Mutations in a minibinder against a C4-type zinc ribbon protein

Target sequence: MSTIVNDLFALQQILARGDSAPAAKMALIQPLRERVPPAILAHFLRSLACGRRGVSLVRHGVCSECHIRVARATIHSLARPTDLHLCESCGAFLMLAPEEMPEAVPAPTPLAPAGPRRRGRPATLVVA

Starting binder sequence: HRRFSKEEIVERIRRILSRAPSGNPQLYEIGELLIDLIEEADEEEAEENAEYFLDVARELVERFRRRS

Backbone model:
């Protein structure tokens, strides 16, 4: 199950093209309508109408839309995306960049026997 | 006693959007999405947020008027 903010980000990308097939657009919109109040979705559309992004990625603790630092408590909440968070400075919905999600890549030491299957890190592939 | 029905909100939005300059497909896509959201909302949510929906439509038109 994708999060609401991930679905909004995907919809933002589709709308930015300006020539999206209606079916692709509806496939994102219909699940969002079931999960999100219409006024929240309209806020997202309002940001796009103003020429801004509706969803902003947070990288290195910074909102990528306005470049202002996001509070540490908010970043922690973004790693557990149970609620929507808005940037206090620009109003975009905040989404933690996927490479910054701790649960996606738990501090992977190769000591876990993830192991019979090599990951293409320069493990001992050349040597074995 | 209701303030607006969903049909009244949608009709008002369509009138607002019809005043926008033609030729920007993003305006029409965003406008149609706004209308779809209202049509799928239940009547209570639509009525509670009617002015907000109308404001979004006005902002869409104002953005493209200023940029033309």
């Amino acid at each position: 199950m994708s999060t609401i903010v991930n679905d909004l980000f995907a919809l933002q990308q589709i709308l930015a093209r300006g020539d999206s097939a209606p079916a692709a657009k509806m496939a994102l919109i219909q699940p969002l309508r079931e999960r999100v109040p219409p006024a929240i979705l309209a806020h997202f559309l309002r940001s796009l109408a103003c020429g801004r992004r509706g969803v902003s990625l947070v990288r290195h603790g910074v909102c990528s839309e306005c470049h202002i630092r996001v509070a540490r408590a908010t970043i922690h909440s973004l790693a557990r995306p149970t609620d929507l968070h808005l940037c206090e400075s620009c109003g975009a919905f905040l989404m933690l960049a996927p490479e910054e999600m701790p649960e996606a890549v738990p501090a992977p030491t190769p000591l876990a026997p993830a192991g019979p299957r090599r990951r293409g890190r320069p493990a001992t592939l050349v040597v074995a | 006693h209701r303030r607006f029905s969903k049909e009244e909100i949608v009709e008002r939005i369509r009138r607002i959007l019809s005043r926008a300059p033609s030729g920007n497909p993003q305006l029409y896509e965003i406008g149609e999405l706004l209308i779809d959201l209202i049509e799928e909302a239940d009547e209570e949510e639509a009525e509670e947020n009617a002015e907000y929906f109308l404001d979004v439509a006005r902002e869409l038109v104002e953005r493209f008027r200023r940029r033309s």

The target is a C4-type zinc ribbon domain-containing protein from an unclassified Verrucomicrobiota bacterium, and the sequence may cover just one domain. The site is mostly helical, with nonpolar residues such as L15, I29, L41, A42, L45 and A49 lying near the arginines R33 and R46. The 68-residue binder meets it with its second and third helices. All structures here are computed, and each change in binding is a prediction about the interface, not a measurement. Every mutant is made from and compared with the baseline, the best design so far.

E45I replaces a glutamate in binder helix 3 that rests against target P38. The modelled interface deteriorates, and the mutant has no reliable placement on the target. Isoleucine might seem a natural partner for proline, but its branched, nonpolar side chain may suit this probably exposed position less well than glutamate.

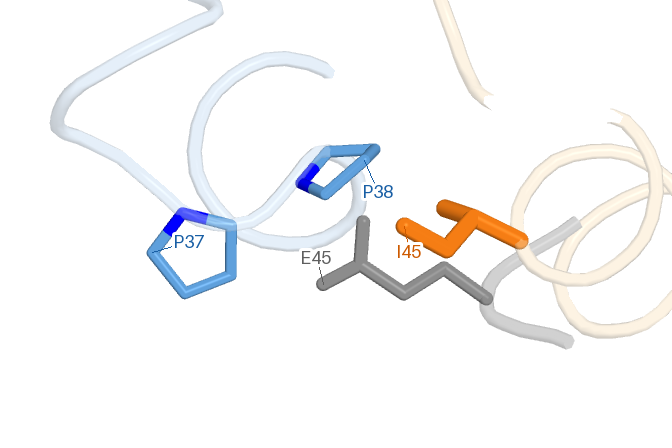
E45I near target P37 and P38, with the old side chain in gray, the new one in orange and target residues in blue. Throughout, dashed lines are the polar contacts of just the one model drawn; the text follows the consensus of the predictions, so the two can differ.

R63M changes a helix 3 arginine that hydrogen-bonds to the backbone of target L48 and lies against A49, C50 and G51. The modelled interface deteriorates, leaving the binding position uncertain. Methionine keeps much of the length but cannot donate a hydrogen bond, which suggests that a purely nonpolar group is a poor match for this helix end.

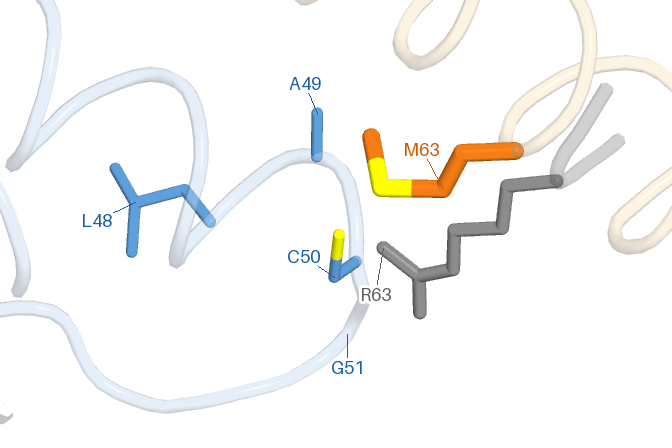
R63M with target L48, A49, C50 and G51.

N49H alters a helix 3 asparagine that only grazes target A39. The modelled interface is essentially unchanged. Histidine makes fuller contact with A39, but covering a small side chain at the margin apparently adds little, and the baseline keeps N49.

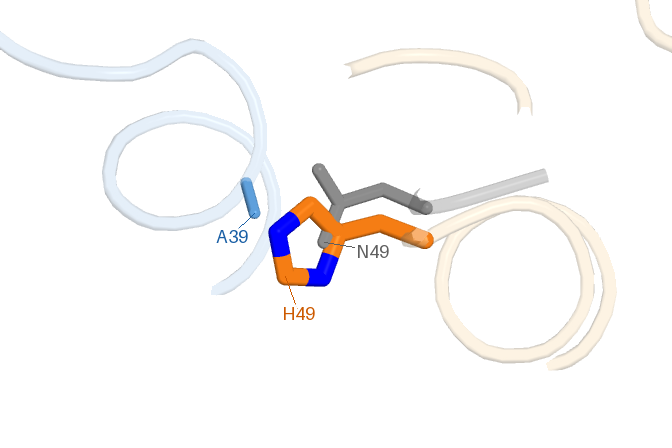
N49H beside target A39.

E45D, Y52F and F53T come together in helix 3, where E45 touches target P38, Y52 lies across target A42, H43 and R46, and F53 meets A42. With this set the modelled interface deteriorates, and no dependable arrangement emerges. The mutant shortens an acid, removes a hydroxyl and gives up an aromatic ring, and the effects cannot be separated.

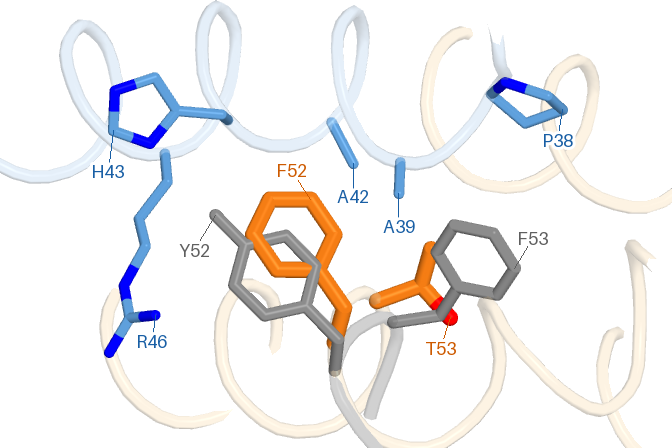
Y52F and F53T, overlaid on the baseline pose, with target P38, A39, A42, H43 and R46.

The next mutant combines L33F, D36K and E59N. In helix 2, L33 sits among target L15, I29 and L45, and D36 brushes target R33; in helix 3, E59 forms a salt bridge with target R46. The modelled interface deteriorates, and the binder's position becomes doubtful. Crowding by phenylalanine, a positive charge near R33 or the loss of the acid could each contribute.

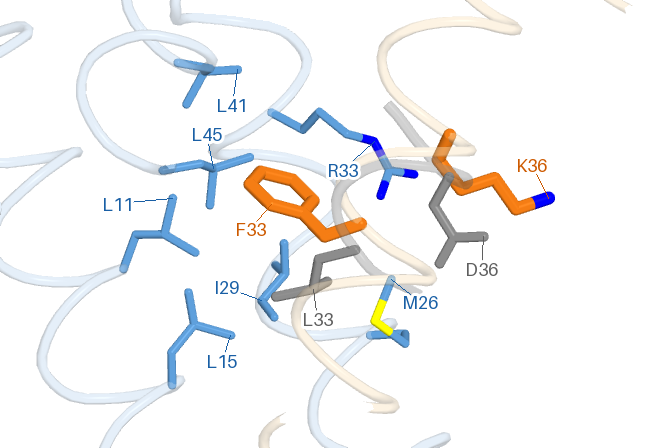
L33F and D36K with target L11, L15, M26, I29, R33, L41 and L45.

L33W changes only that leucine, in its nest of target L15, I29 and L45. The result is a deterioration of the modelled interface, with no trustworthy pose. Tryptophan is hydrophobic but much larger and more rigid, so the space probably fits an aliphatic side chain better than a ring. That reading also agrees with the mutant containing F33.

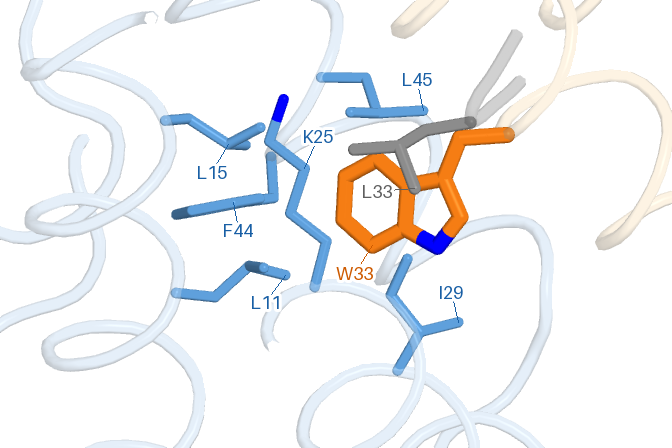
L33W among target L11, L15, K25, I29, F44 and L45.

E29L replaces a helix 2 glutamate lying against target L15 and G18. The modelled interface improves greatly, and this mutant becomes the baseline. The leucine keeps L15 and reaches target P22, K25 and M26. The likely gain is that a charge, costly to bury, gives way to a side chain that can cover a largely nonpolar patch. Contacts shift elsewhere too: binder I30, L33 and L37 pick up target L48, R33 and P38 respectively. Meanwhile binder E40 stops packing against R33, and binder A41 and E45 leave P38.

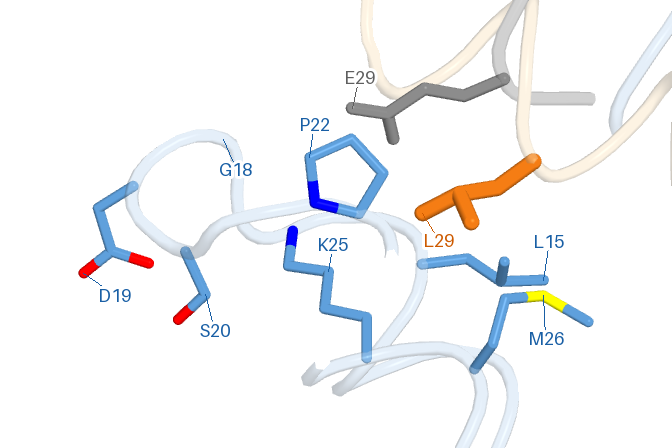
E29L with target L15, G18, D19, S20, P22, K25 and M26.

E32Q, L37T and R63K are tried together. Binder E32 skims target M26, L37 covers target P38, L41 and A42, and R63 bonds to the target L48 backbone while touching A49 and G51. The modelled interface deteriorates sharply. Q32 gains contact with M26, but T37 loses A42, and K63 keeps the hydrogen bond while losing G51. Binder I30 also parts from target L15 and L48, and binder E40 ends up near the like-charged target E34. A small polar threonine on a nonpolar patch is a plausible cause, although no mutant isolates it.

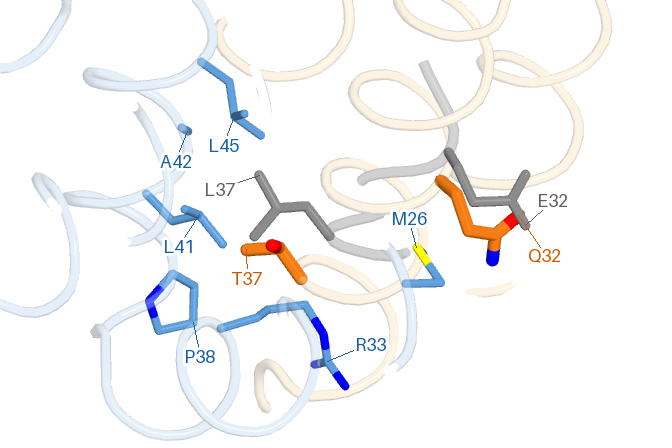
L37T and E32Q with target M26, R33, P38, L41, A42 and L45.

D36M, E59Q and R63N remove charges from both contacting helices. In this baseline D36 and E59 form salt bridges with target R33 and R46 respectively, E59 also touches target A49 and C50, and R63 holds the L48 backbone. The modelled interface improves, and all three mutations are carried forward. M36 spreads over target M26, Q30 and R33, Q59 stays against A49 and C50, and N63 makes only glancing contact with L48 through G51. Binder Q26 loses its hydrogen bond to the target L15 backbone. The wider packing of methionine may outweigh the lost polar interactions, but the credit belongs to the set. Arginine at 63 is evidently dispensable here; asparagine, unlike the methionine tried earlier, keeps that position polar.

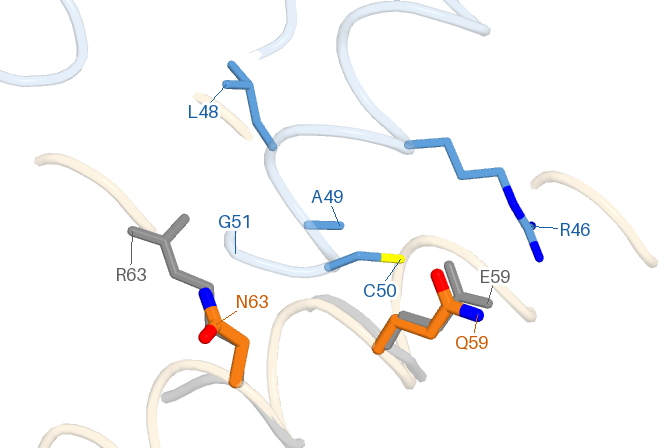
E59Q and R63N with target R46, L48, A49, C50 and G51.

P25D replaces a proline at the start of binder helix 2 that has no consistent contact with the target. The modelled interface deteriorates severely, and the binder no longer docks convincingly. Direct contacts do not explain this. Proline may help set the start of the helix that carries L29 and L33.

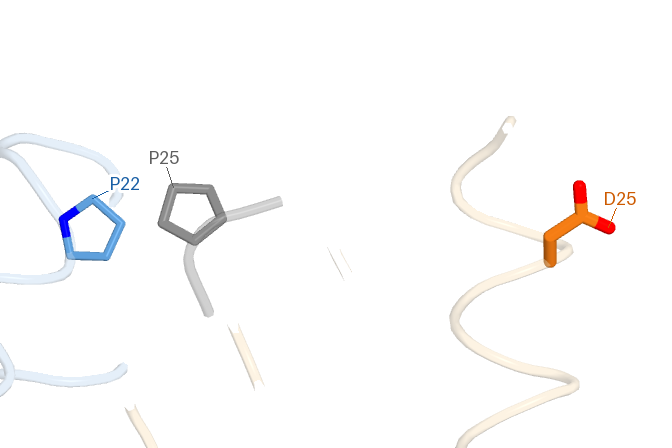
P25D, overlaid on the baseline pose, near target P22.

V56I enlarges a helix 3 valine that leans on target R46. There is no appreciable change in the modelled interface, so V56 stays. Isoleucine makes the same contact, while binder Y52 loses the hydrogen bond it has in this baseline to the target A42 backbone. Either branched side chain seems adequate against the arginine.

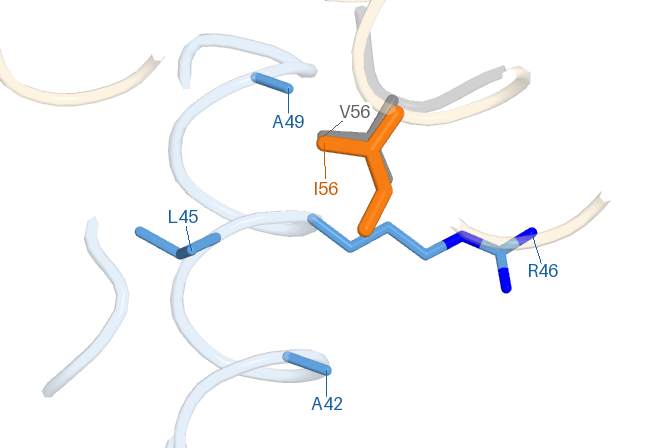
V56I with target A42, L45, R46 and A49.

L60K puts a lysine in place of the helix 3 leucine that covers target A49. A large deterioration of the modelled interface follows, and the pose cannot be trusted. Alanine offers a small nonpolar surface and nothing to pair with a charge, so lysine probably pays for burial without compensation. The positive charge of nearby target R46 may add to the cost.

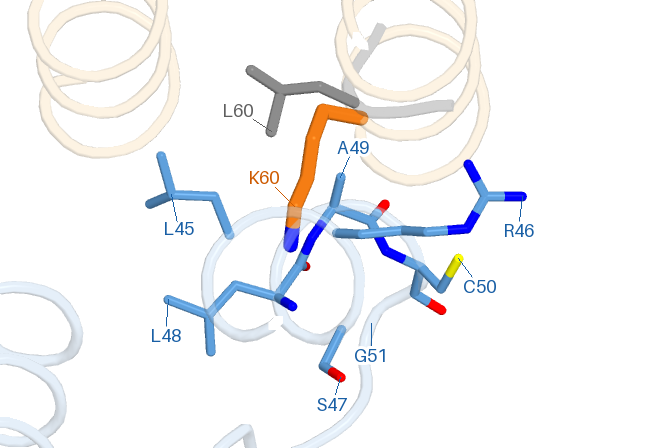
L60K, overlaid on the baseline pose, with target L45 through G51.

E7R, Y28M and Q59D span all three binder helices. E7 has no lasting target contact, Y28 lies on target P22, and Q59 touches target A49 and C50. The modelled interface deteriorates. R7 stays clear of the target, M28 still meets P22, and D59 keeps its neighbours while restoring a salt bridge with target R46. The contacts give no clear reason for the decline. Losing the flat ring against proline might matter, and the salt bridge is not enough to rescue the combination.

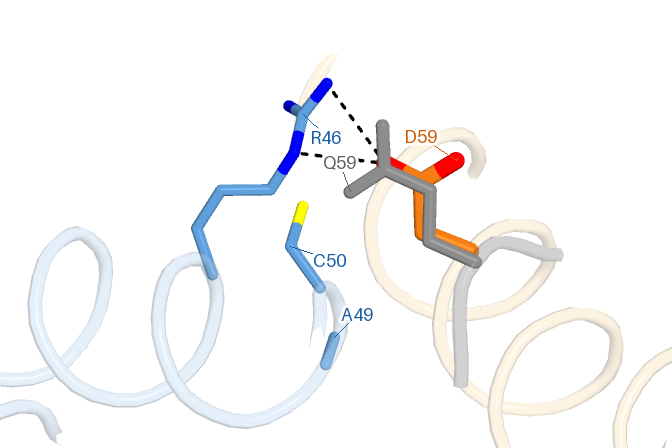
Q59D with target R46, A49 and C50.

L34N changes a helix 2 leucine that makes only marginal contact with target L45. The modelled interface deteriorates markedly, with no settled binding position. So light a contact hardly accounts for that. The leucine may instead support the packing of the binder's own helices, a job for which polar asparagine, also a weaker helix former, is poorly suited.

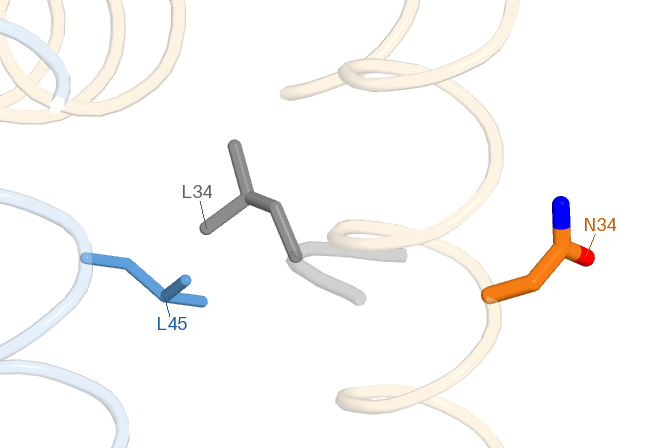
L34N, overlaid on the baseline pose, near target L45.

Y52I replaces the helix 3 tyrosine that lies against target A42 and R46 and hydrogen-bonds to the A42 backbone. Here the modelled interface deteriorates greatly. Isoleucine loses A42 and scarcely reaches R46. Since V56I loses the same hydrogen bond with little effect, the reach and broad face of the ring probably matter more than that bond alone.

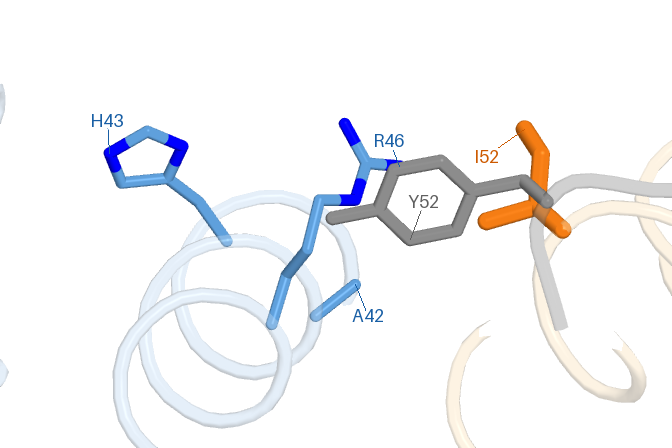
Y52I with target A42, H43 and R46.

E7R and P25D return, this time with E40D. Neither E7 nor P25 holds a steady target contact, while E40 in helix 2 forms a salt bridge with target R33. The modelled interface deteriorates steeply, and no credible pose remains. P25D has a similar effect by itself and could account for the result, so little can be concluded about R7 or the shorter acid at 40.

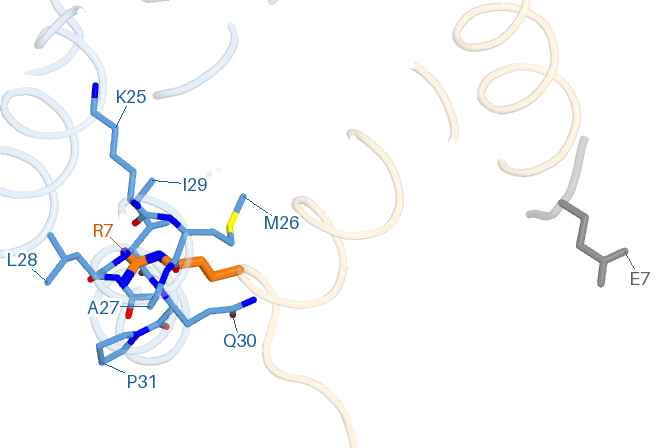
E7R, overlaid on the baseline pose, with target K25 through P31.

Q26E converts a helix 2 glutamine, now only brushing target L15 and A16, into an acid. The modelled interface improves, and the mutation joins the baseline. E26 merely grazes L15 and gains no partner, so the contacts leave the improvement unexplained. One possibility is that a negative charge near the amino end of the helix stabilizes it.

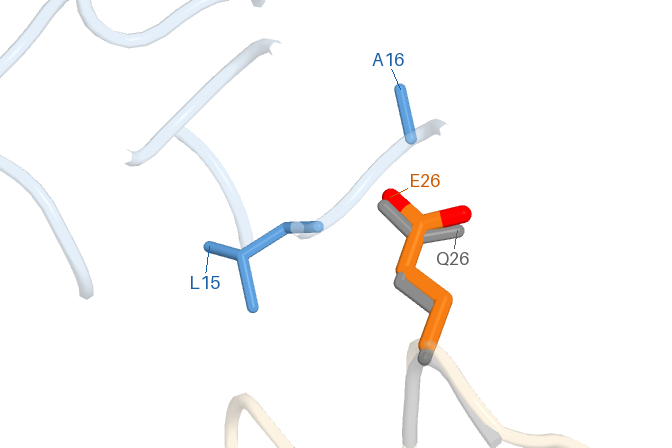
Q26E beside target L15 and A16.

This last mutant is the best design overall, carrying Q26E, E29L, D36M, E59Q and R63N. Its interface is predicted with confidence and is greatly improved over that of the starting design.

Final binder sequence: HRRFSKEEIVERIRRILSRAPSGNPELYLIGELLIMLIEEADEEEAEENAEYFLDVARQLVENFRRRS

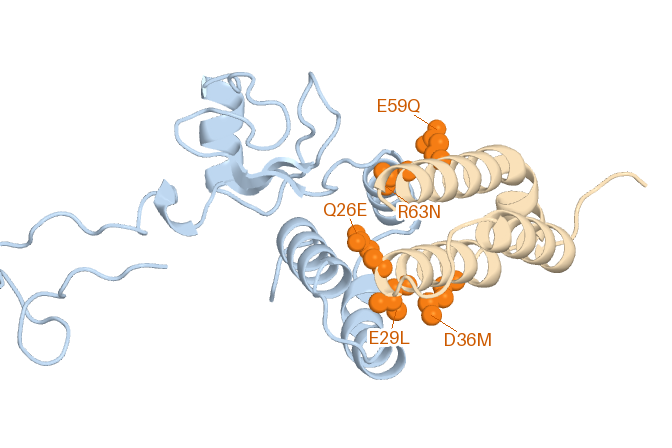
The final complex, with the target in pale blue, the binder in pale orange and side chains that differ from the start as orange spheres.

The predictions favor a binder that lays aliphatic side chains from helix 2 along the target's nonpolar surface. The clearest gain is leucine at binder position 29, against target L15, P22, K25, M26 and I29. Beside it, binder I30 covers target L15 and L48, L33 fits among target L15, I29, R33 and L45, and L37 covers target P38, L41 and A42. Methionine at 36 extends this face, although its support comes from a combined mutant. At the edges, binder Y28 rests on target P22 and binder E40 pairs with target R33.

On helix 3, the predictions favor tyrosine at 52 against target A42 and R46, valine or isoleucine at 56, and leucine at 60 over target A49. Neutral polar residues serve at 59 and 63, and a salt bridge to R46 is not required. Binder P25 and L34 are worth keeping despite having little or no target contact, and glutamate is preferred to glutamine at 26. The changes to avoid are a charge at 29 or 60, a bulky ring at 33, a short branched side chain at 52, and a polar replacement at 34 or, less certainly, 37. Nonpolar substitutions at the peripheral positions 45 and 63 are also disfavored, so added hydrophobic character is best placed where the target offers a patch to bury it.